Student: A phenylalanine near the target's C-terminus meets two binder helices at once. What surrounds it?

The target is an FdhE central domain-containing protein from Oceanithermus: MNLFDLEPLFRSLDALPAADGAAGGYPGFAARFREVLDVIAREQPDWAERARSYRDLDRPRLEQLRAAIQGGGLEGPDDPLLEFALLQTLRRYHRAPDAPPLDEGPDDATCPTCGSEADVAYLDEKGFRYAVCRLCDRRWPVPRVRCLYCGEEEAKKLEYYPYEEGYRLYRCKSCGRTLPAVDLREAGRLDLPRLRAAAVEMQFLYEAGAVEE

The starting design is a 92-residue minibinder: GEKKRSVLKVVTMYMKKLLKEVPDSEKYKKQIEELKKLTTNKALVRLKEIMQEFIEDTKDDPSLRQIRRKVKYGIFMLEYHMNPYADEPDDD

Predicted complex (target, then binder):
């Protein structure tokens, strides 16, 4: 599971204080972004120089890149570190980590609270599946036998690759999208930093062709 | 030890898969094949160098932009395990 040792990074980032949002805006985004960069540089010294190079990004450029991460249709940053840092900064404004799961939501990956997209999922103690939003961490129930991204419901087209202790990567044969997930009946309580660290690992292993069927 | 060998294996597989989509990639495939001659710590360093060379060599080719992004991501994943203070004995 911990091939890349990413859990401390995700945990340190999620421990940063929530940022105050104003209606329709992100006051202090550049300052919050610099704080995120500093955590990244602390957790991985090899990235410190590159992270520091982004601290003084031109404000209009920073705003443009932020919008690209949210919109998905604009050309995003070329550097994975910058893309990750922007997402983690946005998460500080949108996260509601203490909010309970919703009683209902769409049967797809669209977050009913913030309009972003689910990136991971889990099965609760009763075996019900919940999607988790990449941006706000809101959780809502979703069908177990359905691709959240294209709607495929035929069970033979929906497979998964187990990793360990309830962690798994779902794959849709119809659209090719993957959904990292954890079964809490095996893993215990939900630990989002751990789940997202595992998600990066599972998806990288899948992309490398290191996942055997 | 074993974790570093696993990271080396996975990132090597990742780079090989990307190179299948790259015309004129034989230089890099040969360089990657030669990693087997190195200890794990040296191979990790060398793999990073090969990936960086690929990015520099192809920087002006817009048709390879998405592959370069994926190679940068592979470096990102490789570097997270290259702790500058981790001078673990290579048990190869």
């Amino acid at each position: 599971m911990n091939l890349f040792d990413l859990e401390p990074l995700f945990r340190s980032l999620d421990a940063l204080p929530a940022a105050d949002g104003a209606a329709g805006g992100y006051p202090g985004f550049a300052a919050r972004f610099r704080e995120v960069l500093d955590v990244i540089a602390r957790e991985q010294p090899d990235w410190a120089e590159r992270a520091r190079s982004y601290r003084d990004l031109d404000r209009p450029r920073l705003e443009q890149l932020r919008a690209a991460i949210q919109g998905g249709g604009l050309e995003g940053p070329d550097d994975p570190l910058l893309e990750f840092a922007l997402l983690q900064t946005l998460r500080r404004y949108h996260r509601a980590p203490d909010a309970p799961p919703l009683d209902e939501g769409p049967d797809d990956a669209t977050c009913p609270t913030c309009g972003s997209e689910a990136d991971v999922a889990y099965l609760d103690e009763k075996g019900f599946r919940y999607a988790v939003c990449r941006l706000c961490d809101r959780r809502w129930p979703v069908p177990r036998v359905r691709c959240l991204y294209c709607g495929e419901e035929e069970a033979k087209k929906l497979e998964y690759y187990p990793y360990e202790e309830g962690y798994r990567l779902y794959r849709c044969k119809s659209c090719g999208r993957t959904l990292p997930a954890v079964d809490l009946r095996e893993a215990g309580r939900l630990d989002l930093p751990r789940l997202r660290a595992a998600a990066v690992e599972m998806q990288f292993l899948y992309e490398a062709g290191a996942v055997e069927e | 030890g074993e974790k570093k060998r696993s990271v080396l294996k996975v990132v090597t597989m990742y780079m090989k898969k990307l190179l299948k989509e790259v015309p004129d990639s034989e230089k890099y495939k040969k360089q990657i094949e030669e990693l087997k001659k190195l200890t794990t710590n040296k191979a990790l360093v060398r793999l990073k160098e090969i990936m960086q060379e690929f990015i520099e060599d192809t920087k002006d080719d817009p048709s390879l932009r998405q592959i370069r992004r994926k190679v940068k991501y592979g470096i990102f994943m490789l570097e997270y395990h290259m702790n500058p203070y981790a001078d673990e004995p290579d048990d190869d």

Tutor: That is target Phe204, which forms a nonpolar surface with Leu3, Phe4 and Val200, covered by binder helices 1 and 4. Helix 4 also reaches target Trp47, Pro80 and an acidic patch around Asp78. Every structure and outcome here is computed, and nothing is measured.

Student: Taking the best design so far as the baseline, what does Ser6Asn do to the binder?

Tutor: It is predicted to be harmless, without improving the baseline. Either side chain at this helix 1 position only grazes target Leu3.

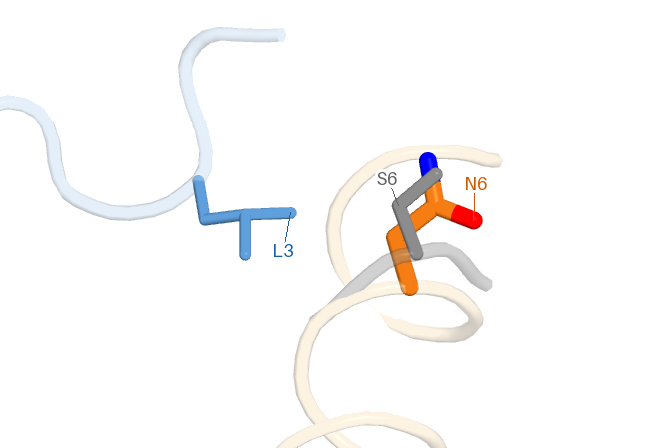
Ser6Asn beside target Leu3, with the old side chain gray, the new one orange and target residues blue. Throughout, dashed lines are the polar contacts of just the one model drawn; a bond that most other predictions lack is treated as absent in the text.

Student: And Met77Val, in helix 4?

Tutor: Predicted binding is much weaker. Methionine lies against target Phe4, Val200 and Phe204, whereas valine misses Val200, probably because it is too short. Binder Arg69 also loses its salt bridge to target Asp78.

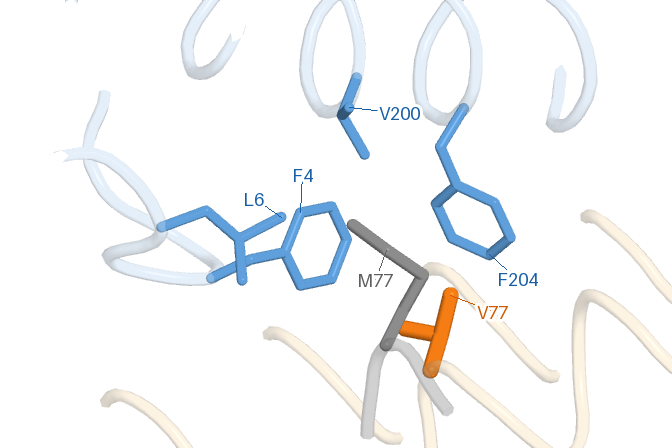
Met77Val with target Phe4, Val200 and Phe204.

Student: What about Lys72Ala with Met77Leu?

Tutor: The pair is predicted to be helpful, and this candidate becomes the baseline. Leucine keeps methionine's nonpolar partners, and alanine still meets target Pro80. Both suit a helix and are less flexible than what they replace, which may help, though neither can be credited alone.

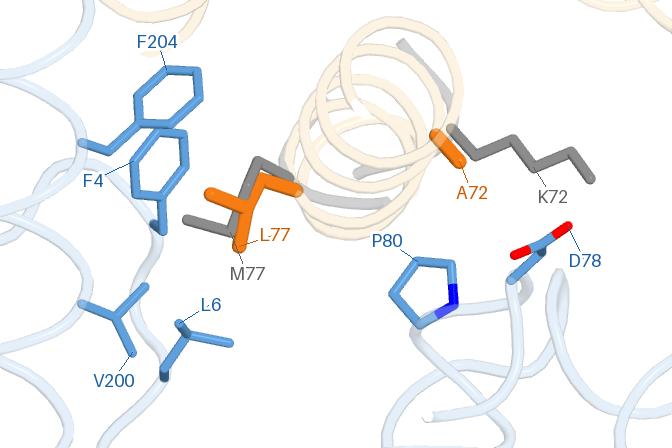
Lys72Ala and Met77Leu with target Phe4, Pro80, Val200 and Phe204.

Student: How do Tyr14Leu and Ala72Leu fare?

Tutor: This candidate is expected to be a far weaker binder. It has no reliably modelled placement, so its contacts are unknown. Removing the helix 1 tyrosine from target Phe204, Glu207 and Ala208 could be responsible, as could added bulk beside target Pro80.

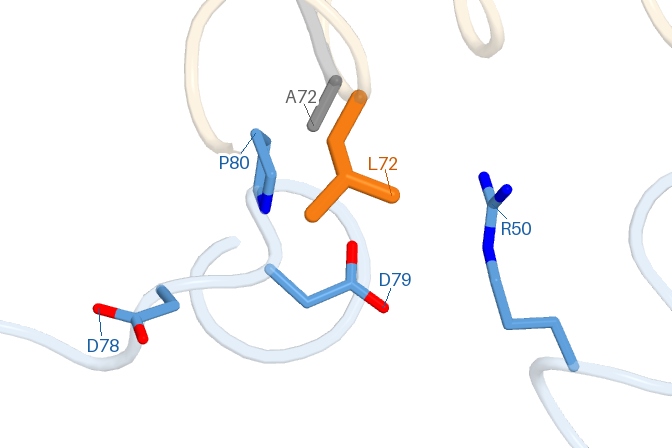
Ala72Leu near target Asp78, Asp79 and Pro80.

Student: And Ser6Ile with Tyr14Gly?

Tutor: The modelled interaction gets far weaker, again without a dependable arrangement. Glycine leaves no side chain to cover target Phe204 and may loosen helix 1, although the isoleucine's effect cannot be separated.

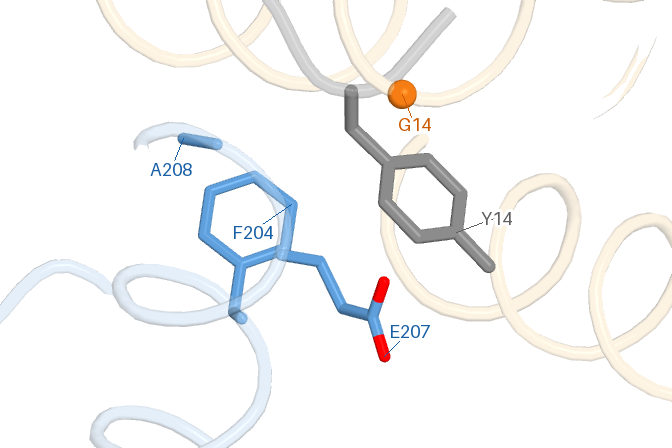
Tyr14Gly with target Phe204, Glu207 and Ala208.

Student: What happens with Val10Leu and Ala72Leu?

Tutor: They are predicted to be very harmful. Binder Leu72 adds target Asp79, but binder Leu10 loses target Leu3, and binder Val7 leaves target Leu3 and Phe4. The larger side chains may shift helix 1 away from the target's N-terminus.

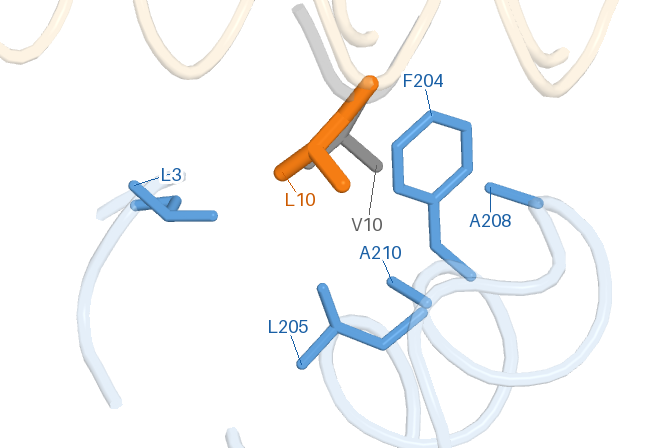
Val10Leu among target Leu3, Phe204 and Leu205.

Student: What of Arg69Tyr with Tyr85Phe?

Tutor: Predicted binding is about the same, so the baseline stays. The helix 4 arginine forms salt bridges with target Asp78 and Glu83 and hydrogen bonds to nearby backbone. Tyrosine may compensate by resting against target Asp78 and Pro80 and hydrogen bonding to Glu83. Binder position 85, in a loop, makes no lasting contact either way.

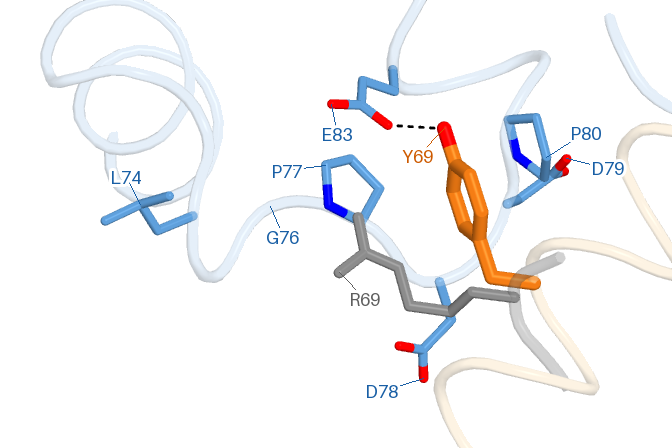
Arg69Tyr with target Asp78, Pro80 and Glu83.

Student: And Phe76Gly with Leu77Glu?

Tutor: Predicted binding is far weaker, and the binder cannot be placed with confidence. Glycine removes a ring nestled among target Trp47, Pro80, Leu81 and Phe84, while glutamate puts charge where leucine meets target Phe4, Val200 and Phe204. Either could plausibly disrupt this nonpolar core.

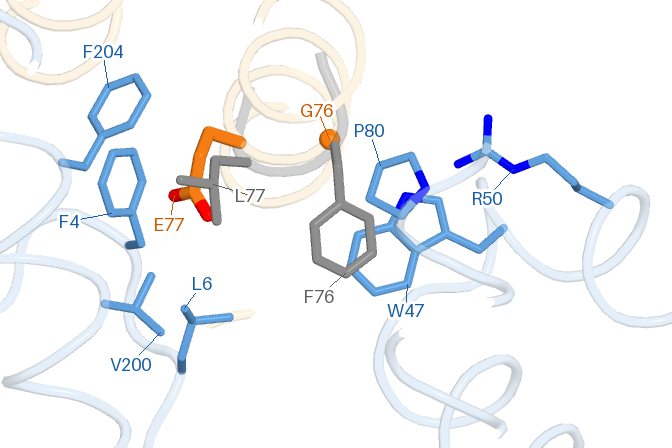
Phe76Gly and Leu77Glu laid onto the baseline's pose, with target Phe4, Trp47, Pro80 and Phe204.

Student: How about Lys3Ser with Tyr85Phe?

Tutor: A much weaker binder is expected. Serine drops the lysine's hydrogen bond from helix 1 to the backbone of target Asn2, and binder Val7 and Tyr80 lose target Phe4. The new phenylalanine reaches target Pro45. Since Tyr85Phe is tolerated alongside Arg69Tyr, Lys3Ser is the likelier cause.

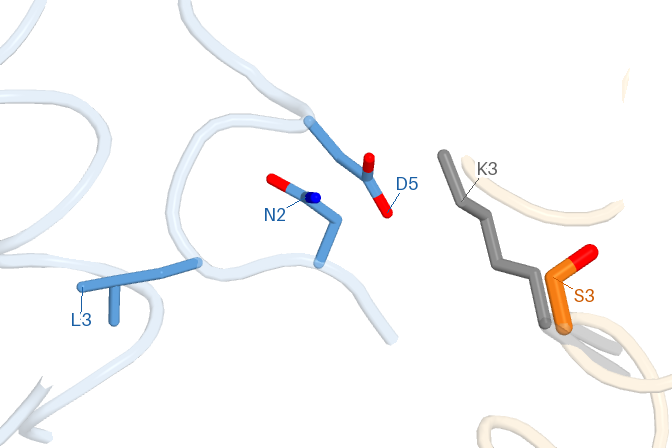
Lys3Ser near target Asn2, Leu3 and Asp5.

Student: What does Arg69Ser do?

Tutor: The modelled interaction gets weaker. Serine hydrogen bonds to target Asp78 but gives up the salt bridges to Asp78 and Glu83. Given the tyrosine candidate, reaching across this patch may matter more than charge itself.

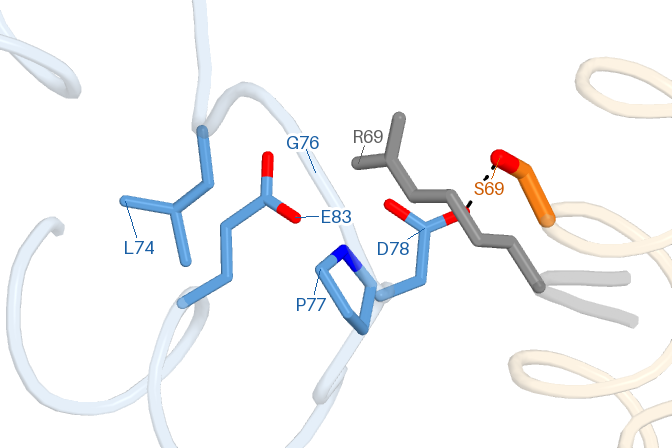
Arg69Ser with target Leu74, Pro77, Asp78 and Glu83.

Student: And His81Ala, in helix 4?

Tutor: Predicted binding is stronger, and this change joins the baseline. Alanine stays against target Phe4 without histidine's hydrogen bonds to the backbone of target Leu3 and Phe4. Binder Val7 and Tyr80 also lose touch with that phenylalanine, so the contacts do not explain the gain. Alanine's preference for helices might contribute.

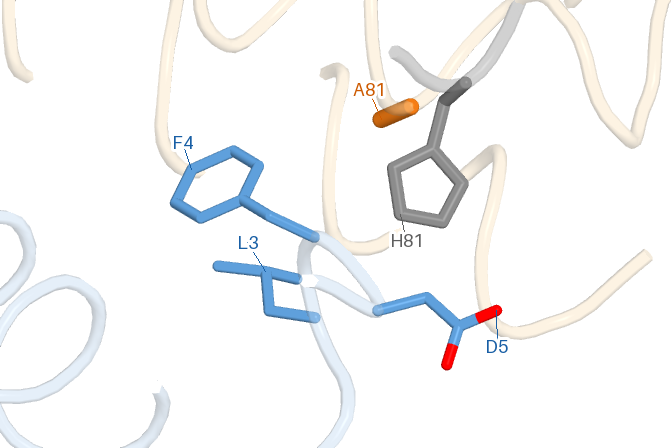
His81Ala beside target Leu3, Phe4 and Asp5.

Student: What comes of Met13Ile with Tyr73Phe?

Tutor: Together they are predicted to be very harmful. In helix 1, isoleucine loses methionine's contact with target Ala210 and only brushes Ala208. In helix 4, phenylalanine keeps tyrosine's partners, target Pro80 and Phe204. Lost reach or the missing hydroxyl may matter, but such modest differences hardly explain the drop.

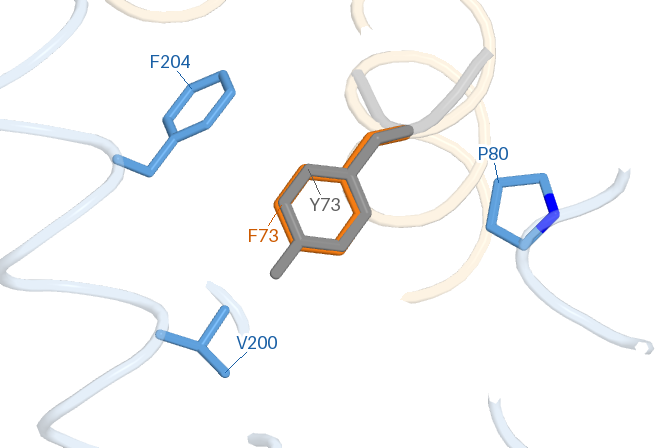
Tyr73Phe with target Pro80, Val200 and Phe204.

Student: And Thr39Ser with Asn83Ser?

Tutor: The modelled interaction is essentially unchanged, and neither is kept. Binder position 39 lies in a loop with no stable target contact. Serine at binder position 83, in helix 4, loses asparagine's hydrogen bond to target Gln44, which appears dispensable.

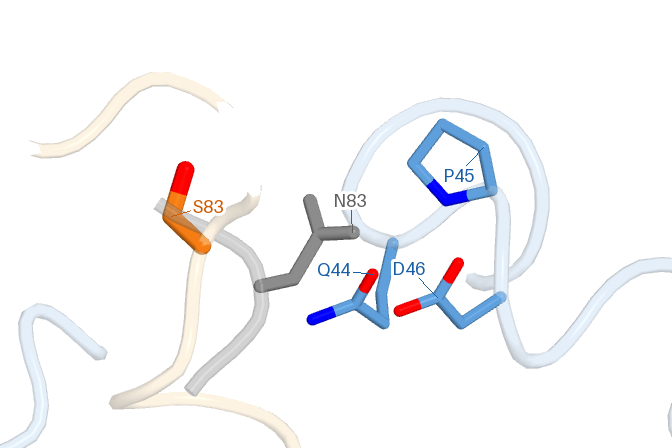
Asn83Ser near target Gln44, Pro45 and Asp46.

Student: How does Lys3Met fare?

Tutor: Predicted binding is far weaker. In this baseline the lysine only skims target Asn2, while methionine settles against target Leu3. Elsewhere, binder Arg65 loses a hydrogen bond to the backbone of target Leu74. The contacts explain little, though lysine's charge may suit this acidic target, consistent with the serine candidate.

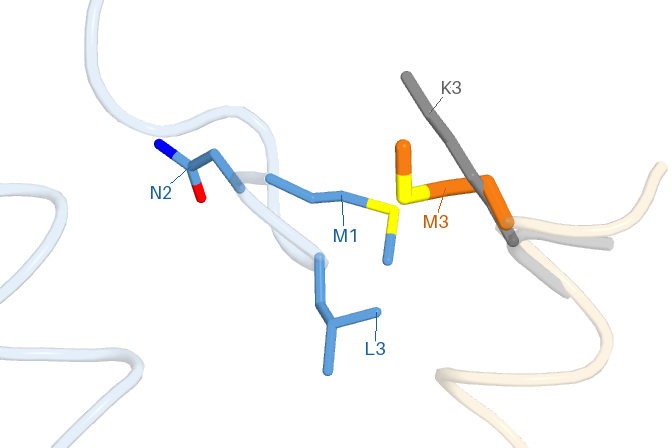
Lys3Met beside target Met1, Asn2 and Leu3.

Student: What about Gly74Pro with Asn83Ser?

Tutor: The modelled interaction gets much weaker. Proline presses against target Phe204, which glycine scarcely reaches, and binder position 83 trades target Gln44 for Asp46. Because Asn83Ser is tolerated with Thr39Ser, suspicion falls on proline, which lacks a backbone amide hydrogen and may distort helix 4.

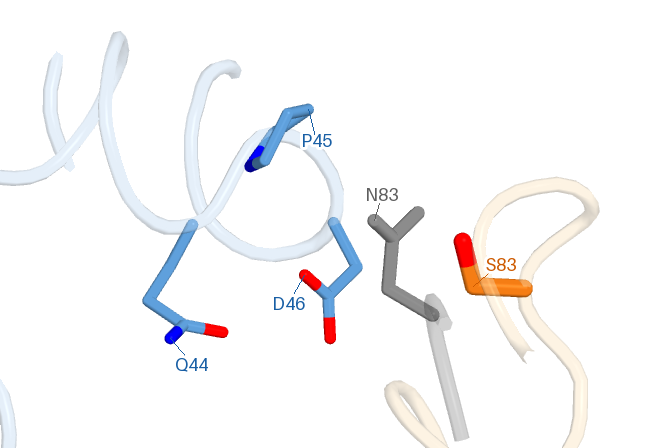
Asn83Ser in this candidate, with target Gln44, Pro45 and Asp46.

Student: And Arg65Lys with Pro89Asp?

Tutor: They are predicted to be harmless but no improvement, so the baseline stands. The helix 4 arginine bonds to the backbone of target Leu74 and Gly76 and pairs with Asp78, whereas lysine hardly meets Asp78. Those peripheral bonds seem expendable. Binder loop position 89 has no persistent partner in either form.

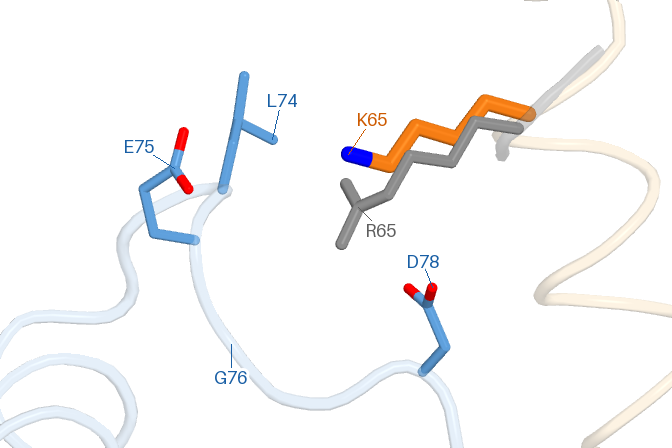
Arg65Lys with target Leu74, Gly76 and Asp78.

Student: What do Tyr14Ile and Tyr80Val do?

Tutor: This candidate is expected to be a much weaker binder, with no trustworthy placement. It removes one ring from target Phe204, Glu207 and Ala208, and another, on helix 4, from target Leu6, Leu9, Gln44 and Trp47. Smaller, beta-branched side chains probably cover these surfaces poorly, though their separate effects are unknown.

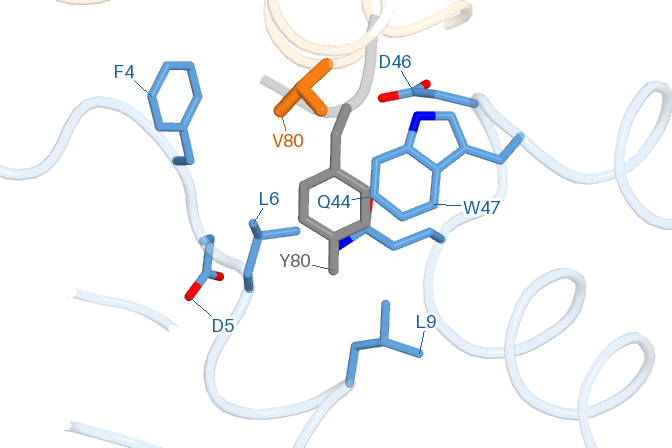
Tyr80Val with target Leu6, Leu9, Gln44 and Trp47.

Student: Which design is best overall?

Tutor: The one carrying Lys72Ala, Met77Leu and His81Ala. Its predicted binding is far stronger than the starting design's, and its interface is confidently modelled.

Its sequence is: GEKKRSVLKVVTMYMKKLLKEVPDSEKYKKQIEELKKLTTNKALVRLKEIMQEFIEDTKDDPSLRQIRRKVAYGIFLLEYAMNPYADEPDDD

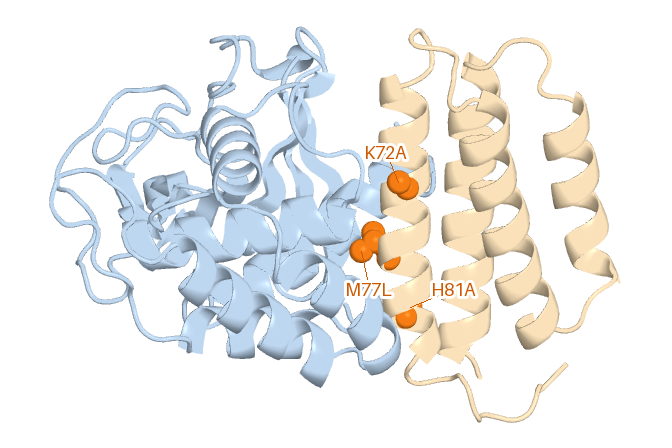
The final complex, with the target pale blue, the binder pale orange and the side chains from Lys72Ala, Met77Leu and His81Ala as orange spheres.

Student: So what does this target want from a binder?

Tutor: The predictions favor a nonpolar face across two helices. On the binder, Leu77 spans target Phe4, Val200 and Phe204, with small alanines nearby at 72 and 81. Binder Val10, Tyr14 and Tyr73 surround target Phe204, Met13 reaches target Ala210, and the rings of binder Phe76 and Tyr80 flank target Trp47, though the evidence for these comes from paired changes. At the edges, the predictions favor lysine at binder position 3 and a long, hydrogen-bonding side chain at 69.

They disfavor a short side chain at binder position 69 or 77. Less certainly, they argue against charge at 77, proline within helix 4, enlarging positions 10 and 72 together, and stripping aromatic rings from the interface.